Q: The target is protein yippee-like At4g27745 from Andrographis paniculata, possibly a single domain of it: MDDMAEVSAALPKTRIYSCCNCKNLIAFHNQIIPGDFQGRHGSAFLFSHAMNIRLGRSRHRKLTTGEYILADIYCEDCNSLLGWKFLLAEDDSEKYKEGNFLLDTSKVAEVEDED

The starting design is a 77-residue minibinder: MSKEEAIEKIKKLIKKLDEEDAYIRVLLRHLIKRKNFSISKLRNLIAEIRKRRDSSSQKDIIDELIEMLKILIANAQ

The two are predicted to dock like this:
């Protein structure tokens, strides 16, 4: 990483994703599942974990990659719609998405956590 | 102990955490920045911290942090 962390006055910074509306902590960068994903409003990241969220009702949805059962993800503090959770993927090639959280890049912002 | 005293103790305790527990430091620093917390959010935070406690080499510091969070819950009522 860098030897400067050993001599710096500050600890290495952790990369986080926060709700764009209220800055609530939603996810950590190291929980990103690699891939090119599309959400409701364009590009999205798939995360293996998300926090400080509320899930909406499950619903069936057809996406370009197949059919899914999804639940919308809302920020627990401000109720901003952030993305969706994959509850079930009908196509075997998409099963790796099950249980994971898709967050729109327009709704969460990467920041470094500072001391 | 007051809410403010518990927050100051949390700030000191998270600085003692090693990099293996940076996740916990980030969670608690973010808690402090928001200033006002519901009991349900504080309990959820305790649960998140407990998930990492058993694998940590710094269980004593983590237990002190949990106790400070319980004090915040008591002051929120």

Where is the site?

A: It takes in the target's strand residues T14, I16, K23, N24, L25, F28 and D113, and its loop residues C22, N30, Q31, H49, M51, N52, E76, D77, E114 and D115. Every structure and every verdict on binding here comes from computation, not experiment.

Q: The starting design is our first parent. What does H30S do, in the binder's second helix?

A: It is predicted to bind worse, so the parent stays. Neither version settles into a reliable position on the target, which leaves no contacts to explain the difference.

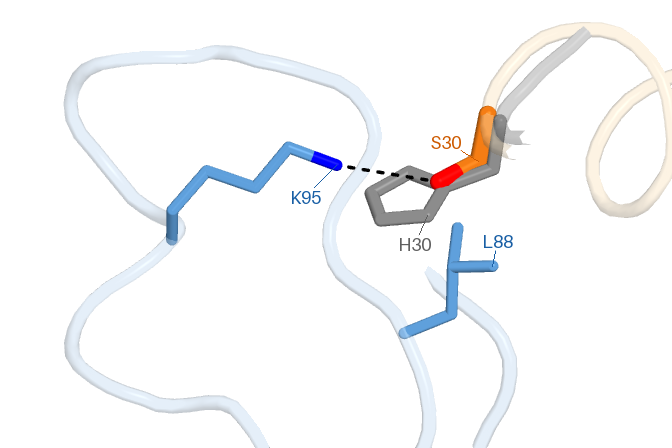
H30S with the old binder laid onto the new pose, showing the old side chain in gray, the new one in orange and target L88 and K95 in blue. Only one of the repeated predictions is pictured each time, with dashes for its possible hydrogen bonds; the text goes by what most predictions agree on, which may be fewer bonds.

Q: What about Y23E, in the same helix?

A: The modelled interface improves greatly, and this becomes the parent. The binder now has a credible placement, with E23 resting against target F28 and hydrogen bonding to target N30. Glutamate suits that pair, offering methylene groups to the ring and a carboxylate to the amide. With no dependable earlier pose to compare, though, why it so outdoes tyrosine is uncertain.

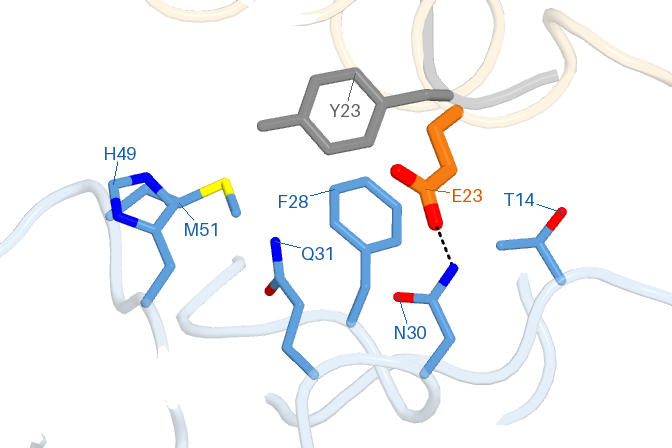
Y23E among target T14, F28, N30, Q31, H49 and M51.

Q: And L27F, one turn further along?

A: It is predicted to bind far more weakly and is dropped. The leucine lies against target F28. Phenylalanine touches target L25 and M51 as well, but binder H30 loses its hydrogen bond to target N24. The larger ring may push the helix out of place, costing more than the added contact is worth.

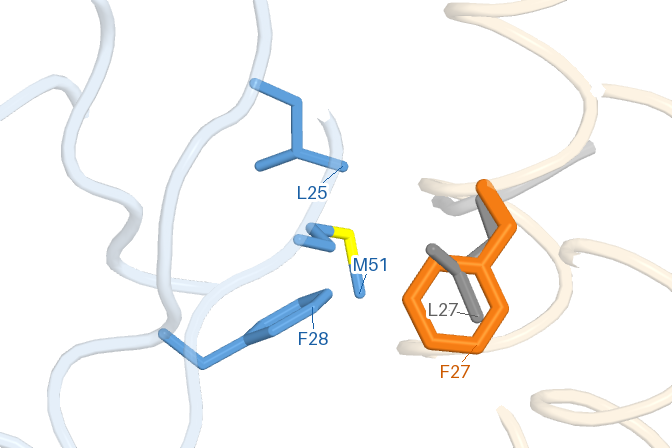
L27F beside target L25, F28 and M51.

Q: How does the neighbouring edit V26A fare?

A: The modelled interface deteriorates, so valine stays. It meets target T14, F28 and D113, whereas alanine no longer reaches T14. Binder E48 picks up contact with target M51, but that apparently cannot make up for the space a lone methyl group leaves unfilled.

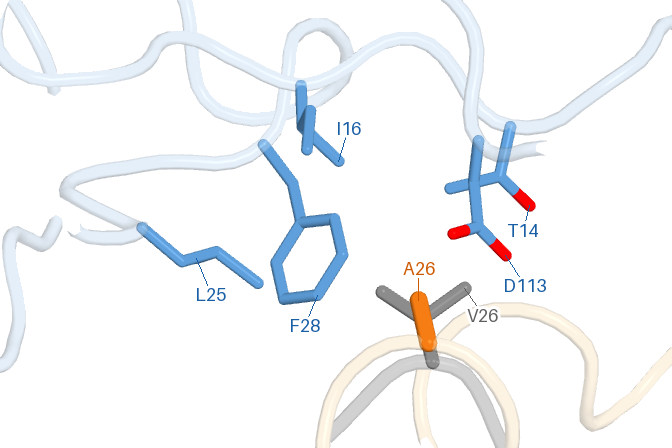
V26A with target T14, I16, L25, F28 and D113.

Q: What comes of E19P/V26I/I49V?

A: The trio is expected to enhance affinity, and all three edits pass into the new parent. Isoleucine at 26 keeps the valine's contacts and extends to target I16, a natural hydrophobic partner. Binder position 19, in a loop, and position 49, in the third helix, have no lasting contact with the target before or after. This trial cannot say which edit is responsible.

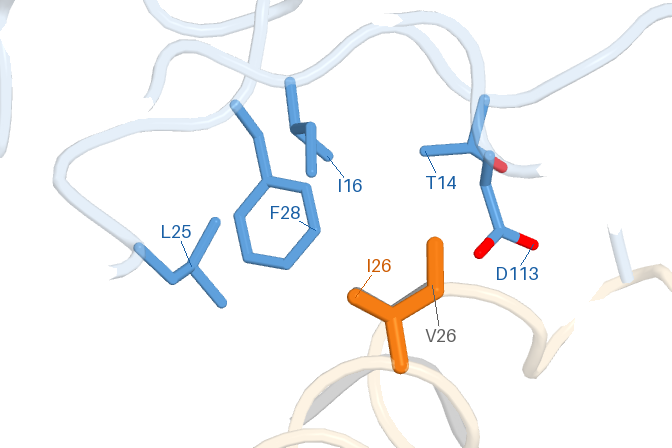
V26I with target T14, I16, L25, F28 and D113.

Q: What happens with A22D/E23Y/R25K, all in the second helix?

A: Predicted binding is much worse, and none is kept. Binder A22 only grazes target T14; aspartate hydrogen bonds to it but brings a negative charge close to target D113. Lysine at 25 loses the arginine's contact and salt bridge with target D115. Tyrosine at 23 still meets target F28, still hydrogen bonds to N30 and adds T14. Poorer charge matching is a plausible cause, though the edits cannot be separated.

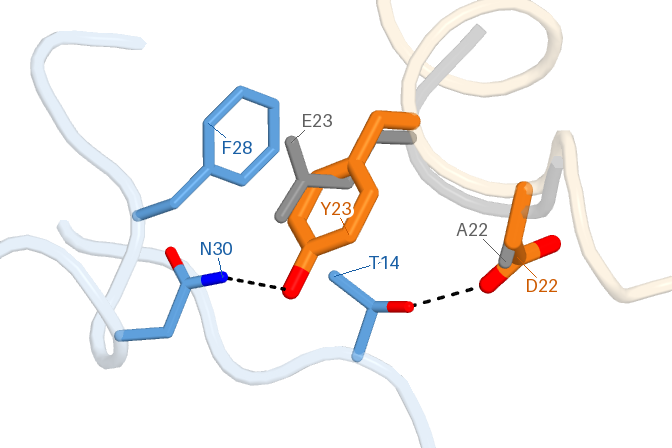
E23Y and A22D near target T14, F28 and N30.

Q: Turning to the third helix, what does E48W do?

A: It is expected to reduce affinity sharply, so the parent stands. The glutamate hydrogen bonds to target H49 and nestles against H49 and M51. Tryptophan abandons these for target F28. Binder L27 shifts from F28 to M51, I26 leaves target I16, and K51 loses its hydrogen bond to target H49, while binder R29 gains contact with target D115. The bulky ring seems to disturb the seating of both helices.

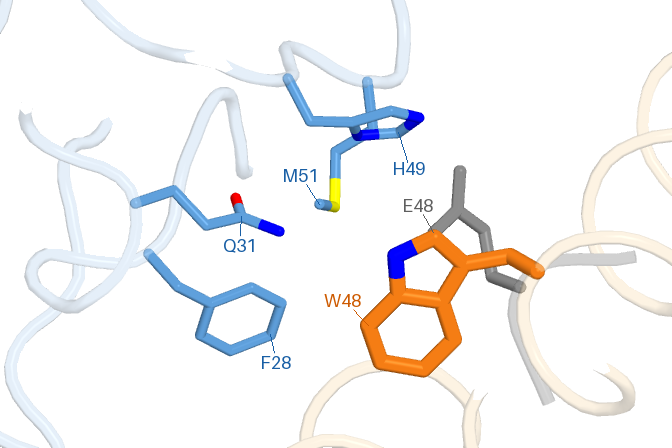
E48W among target F28, Q31, H49 and M51.

Q: And L31R, back in the second helix?

A: This design is predicted to bind more tightly and takes over as parent. Leucine has no persistent partner on the target, while arginine hydrogen bonds to target N52. Its length and hydrogen bond donors probably let it reach an amide that leucine cannot use.

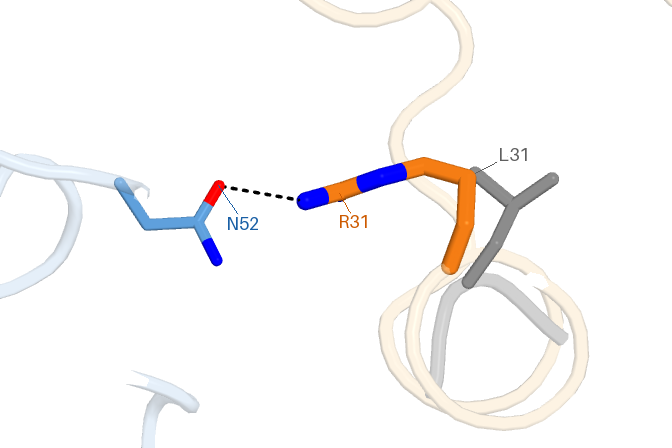
L31R and target N52.

Q: How does K3R/I10L/R31F compare?

A: The modelled interface deteriorates, and the set is discarded. Binder positions 3 and 10, in the first helix, make no consistent target contact in either form. Phenylalanine at 31 gives up the hydrogen bond to target N52 and finds nothing in its place. That is the visible loss, although the other edits may contribute.

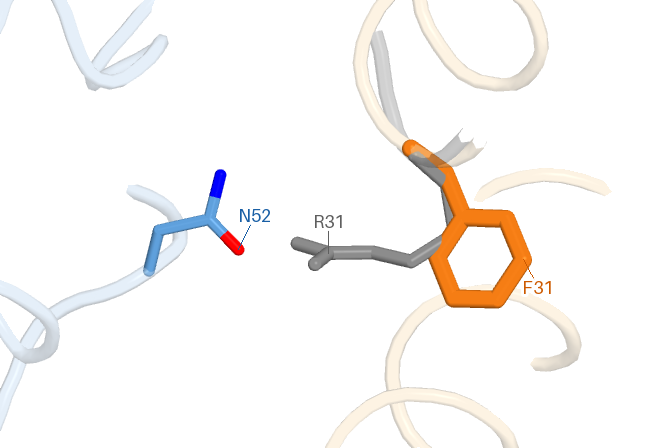
R31F and target N52.

Q: What is the effect of K41T, in the third helix?

A: Binding is predicted to be weaker, so lysine remains. It forms salt bridges with target E76 and D77, whereas the short, neutral threonine just brushes E76. Binder R34 gains contact with target D77, but binder I26 and R52 come away from target I16 and F28, respectively. This acidic loop appears to favor a long, positive side chain.

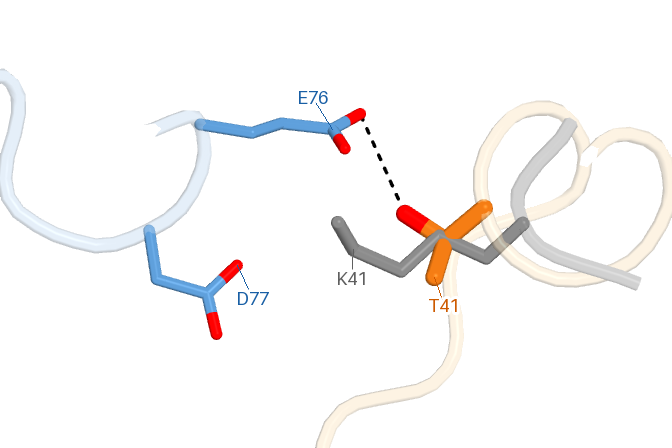
K41T beside target E76 and D77.

Q: What about R52G, further along that helix?

A: The modelled interface deteriorates badly, and the edit is rejected. The arginine lies against target F28, a contact glycine cannot supply. Binder I26 also loses target I16, and L27 loses F28. Binder H30 trades its hydrogen bond with target N24 for one with D113, and binder R31 and R34 gain contacts with target D77. The arginine probably helps hold the pose, and glycine may also loosen the helix.

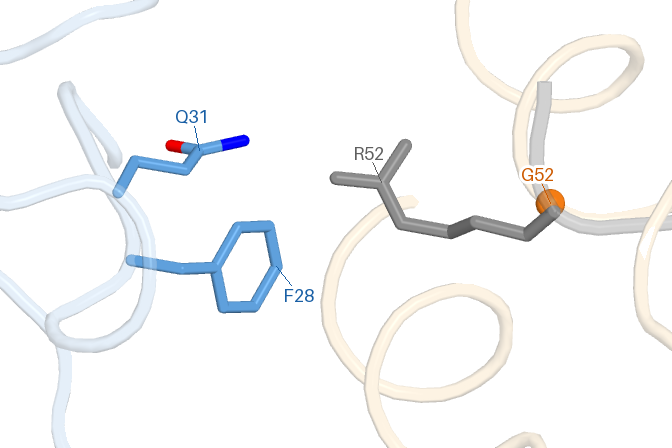
R52G near target F28 and Q31.

Q: What does A22Q bring?

A: Predicted binding is essentially unchanged, and the parent keeps its alanine. That residue skims target T14 and D115, while glutamine hydrogen bonds to target D113. A bond at the edge of an interface may do little more than replace one with water.

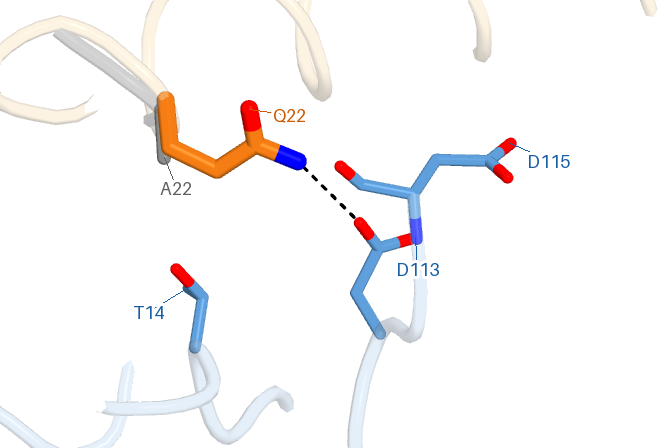
A22Q with target T14, D113 and D115.

Q: And R31S?

A: It is expected to reduce affinity and is not carried forward. Serine can form hydrogen bonds, but here it loses the one to target N52 and has no other regular contact. As a lone edit, it suggests that position 31 needs reach as well as polarity.

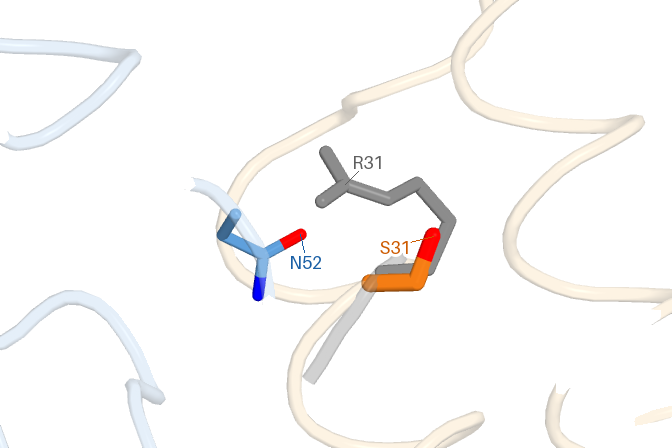
R31S and target N52.

Q: How does A22Y turn out?

A: The design is predicted to bind worse, so alanine stays. Tyrosine turns a light touch on target T14 into fuller contact, but binder I26 parts from target I16 and binder R52 from target F28. Since glutamine is tolerated here, the rigid bulk of the ring is the likely trouble.

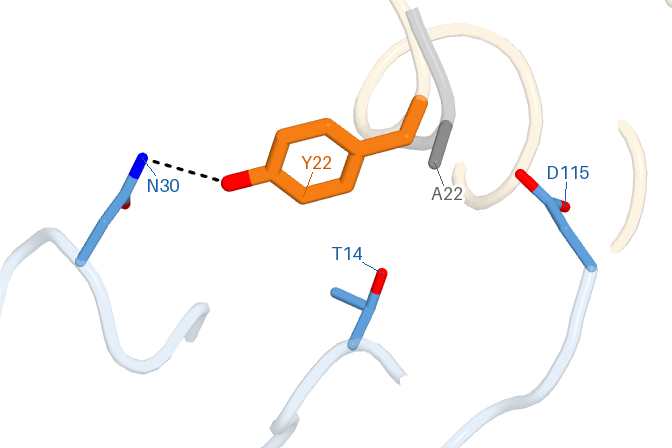
A22Y near target T14, N30 and D115.

Q: What follows from R29Q/R31H/E48Y?

A: The modelled interface deteriorates severely, and the parent is retained. Glutamine at 29 loses the salt bridge to target D113 and only glances off D115. Histidine at 31 preserves the hydrogen bond to target N52. Tyrosine at 48 still touches target H49, but loses the hydrogen bond to it and the contact with M51. As with E48W, binder I26, L27 and K51 lose their links to target I16, F28 and H49, respectively. That echo casts suspicion on the ring at 48 without isolating it.

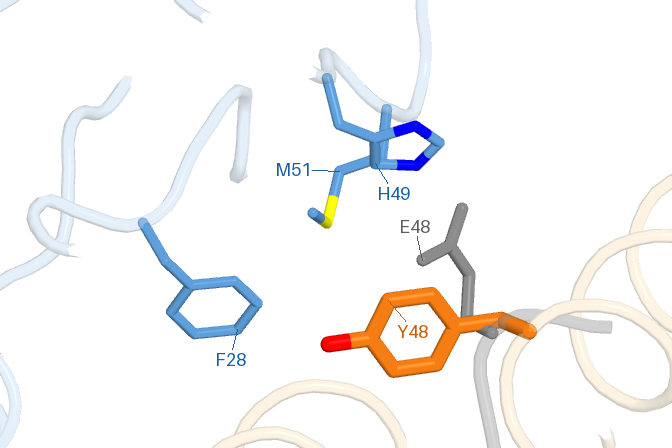
E48Y among target F28, H49 and M51.

Q: And P19K/R29F/R34S?

A: It is predicted to bind far more weakly, so none of these is adopted. Binder position 19 stays clear of the target. Phenylalanine at 29 forfeits the salt bridge with target D113. The arginine at 34 hydrogen bonds to the backbone of target C22, leans on N24 and pairs with D77, and serine does none of this. Removing positive charges from an acidic surface probably explains the fall, though each edit's share is unknown.

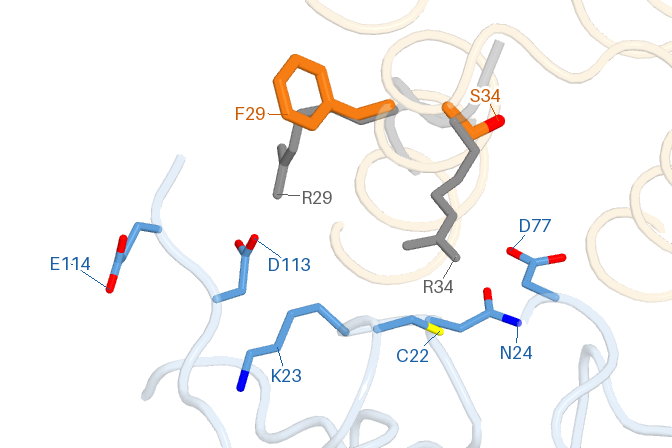
R34S and R29F with target C22, K23, N24, D77, D113 and E114.

Q: What does I26V do?

A: Expected affinity is about the same, and isoleucine stays. Valine keeps target T14, F28 and D113 but misses I16, and binder E48 loses contact with target M51. Reaching I16 therefore seems dispensable, and the earlier gain from E19P/V26I/I49V cannot simply be credited to isoleucine.

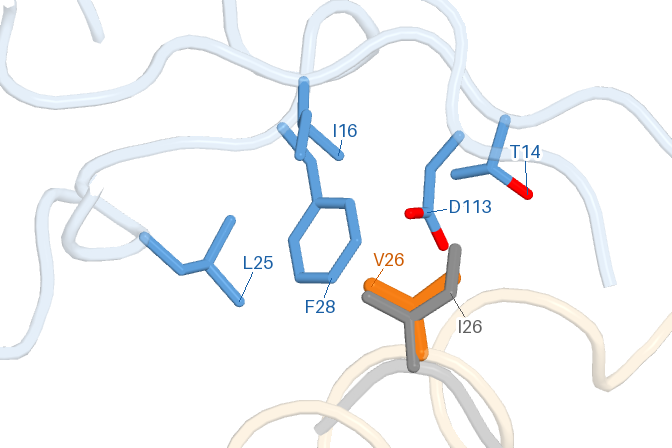
I26V with target T14, I16, L25, F28 and D113.

Q: Which design is best overall?

A: The one carrying E19P/Y23E/V26I/L31R/I49V, which has a confident modelled interface and is predicted to bind far better than the start: MSKEEAIEKIKKLIKKLDPEDAEIRILLRHRIKRKNFSISKLRNLIAEVRKRRDSSSQKDIIDELIEMLKILIANAQ

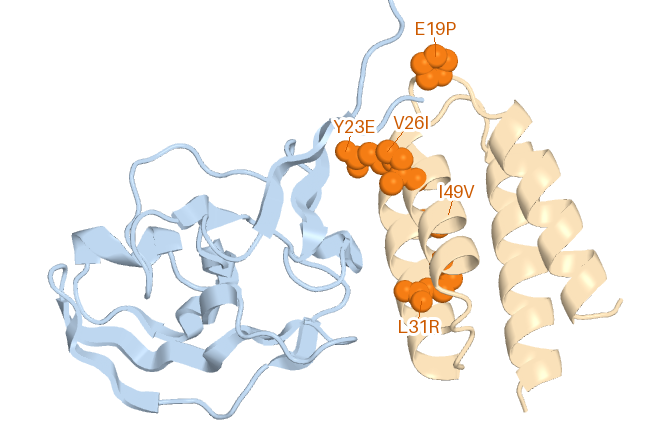
The final complex, with the target in pale blue, the binder in pale orange and the side chains that differ from the start as orange spheres.

Q: What does this target want from a binder?

A: The predictions favor two helices gathered around target F28. Binder position 26 suits valine or isoleucine, 27 suits leucine, and an arginine at 52 lies against the same target ring. Glutamate is favored at 23, bonding to target N30, and at 48, where it joins binder K51 at target H49.

Around this centre, they favor long, positive side chains facing the target's acids: binder R25 with D115, R29 with D113, R34 with D77, and K41 with E76 and D77. Of these, only K41 is tested alone. Binder H30 bonds to target N24 and the backbone of L25, and binder R31 reaches target N52.

They disfavor aromatic rings at binder positions 22, 27 and 48, very short side chains at 26, 31, 41 and 52, and possibly negative charge near target D113. An added contact tends not to pay when it displaces others.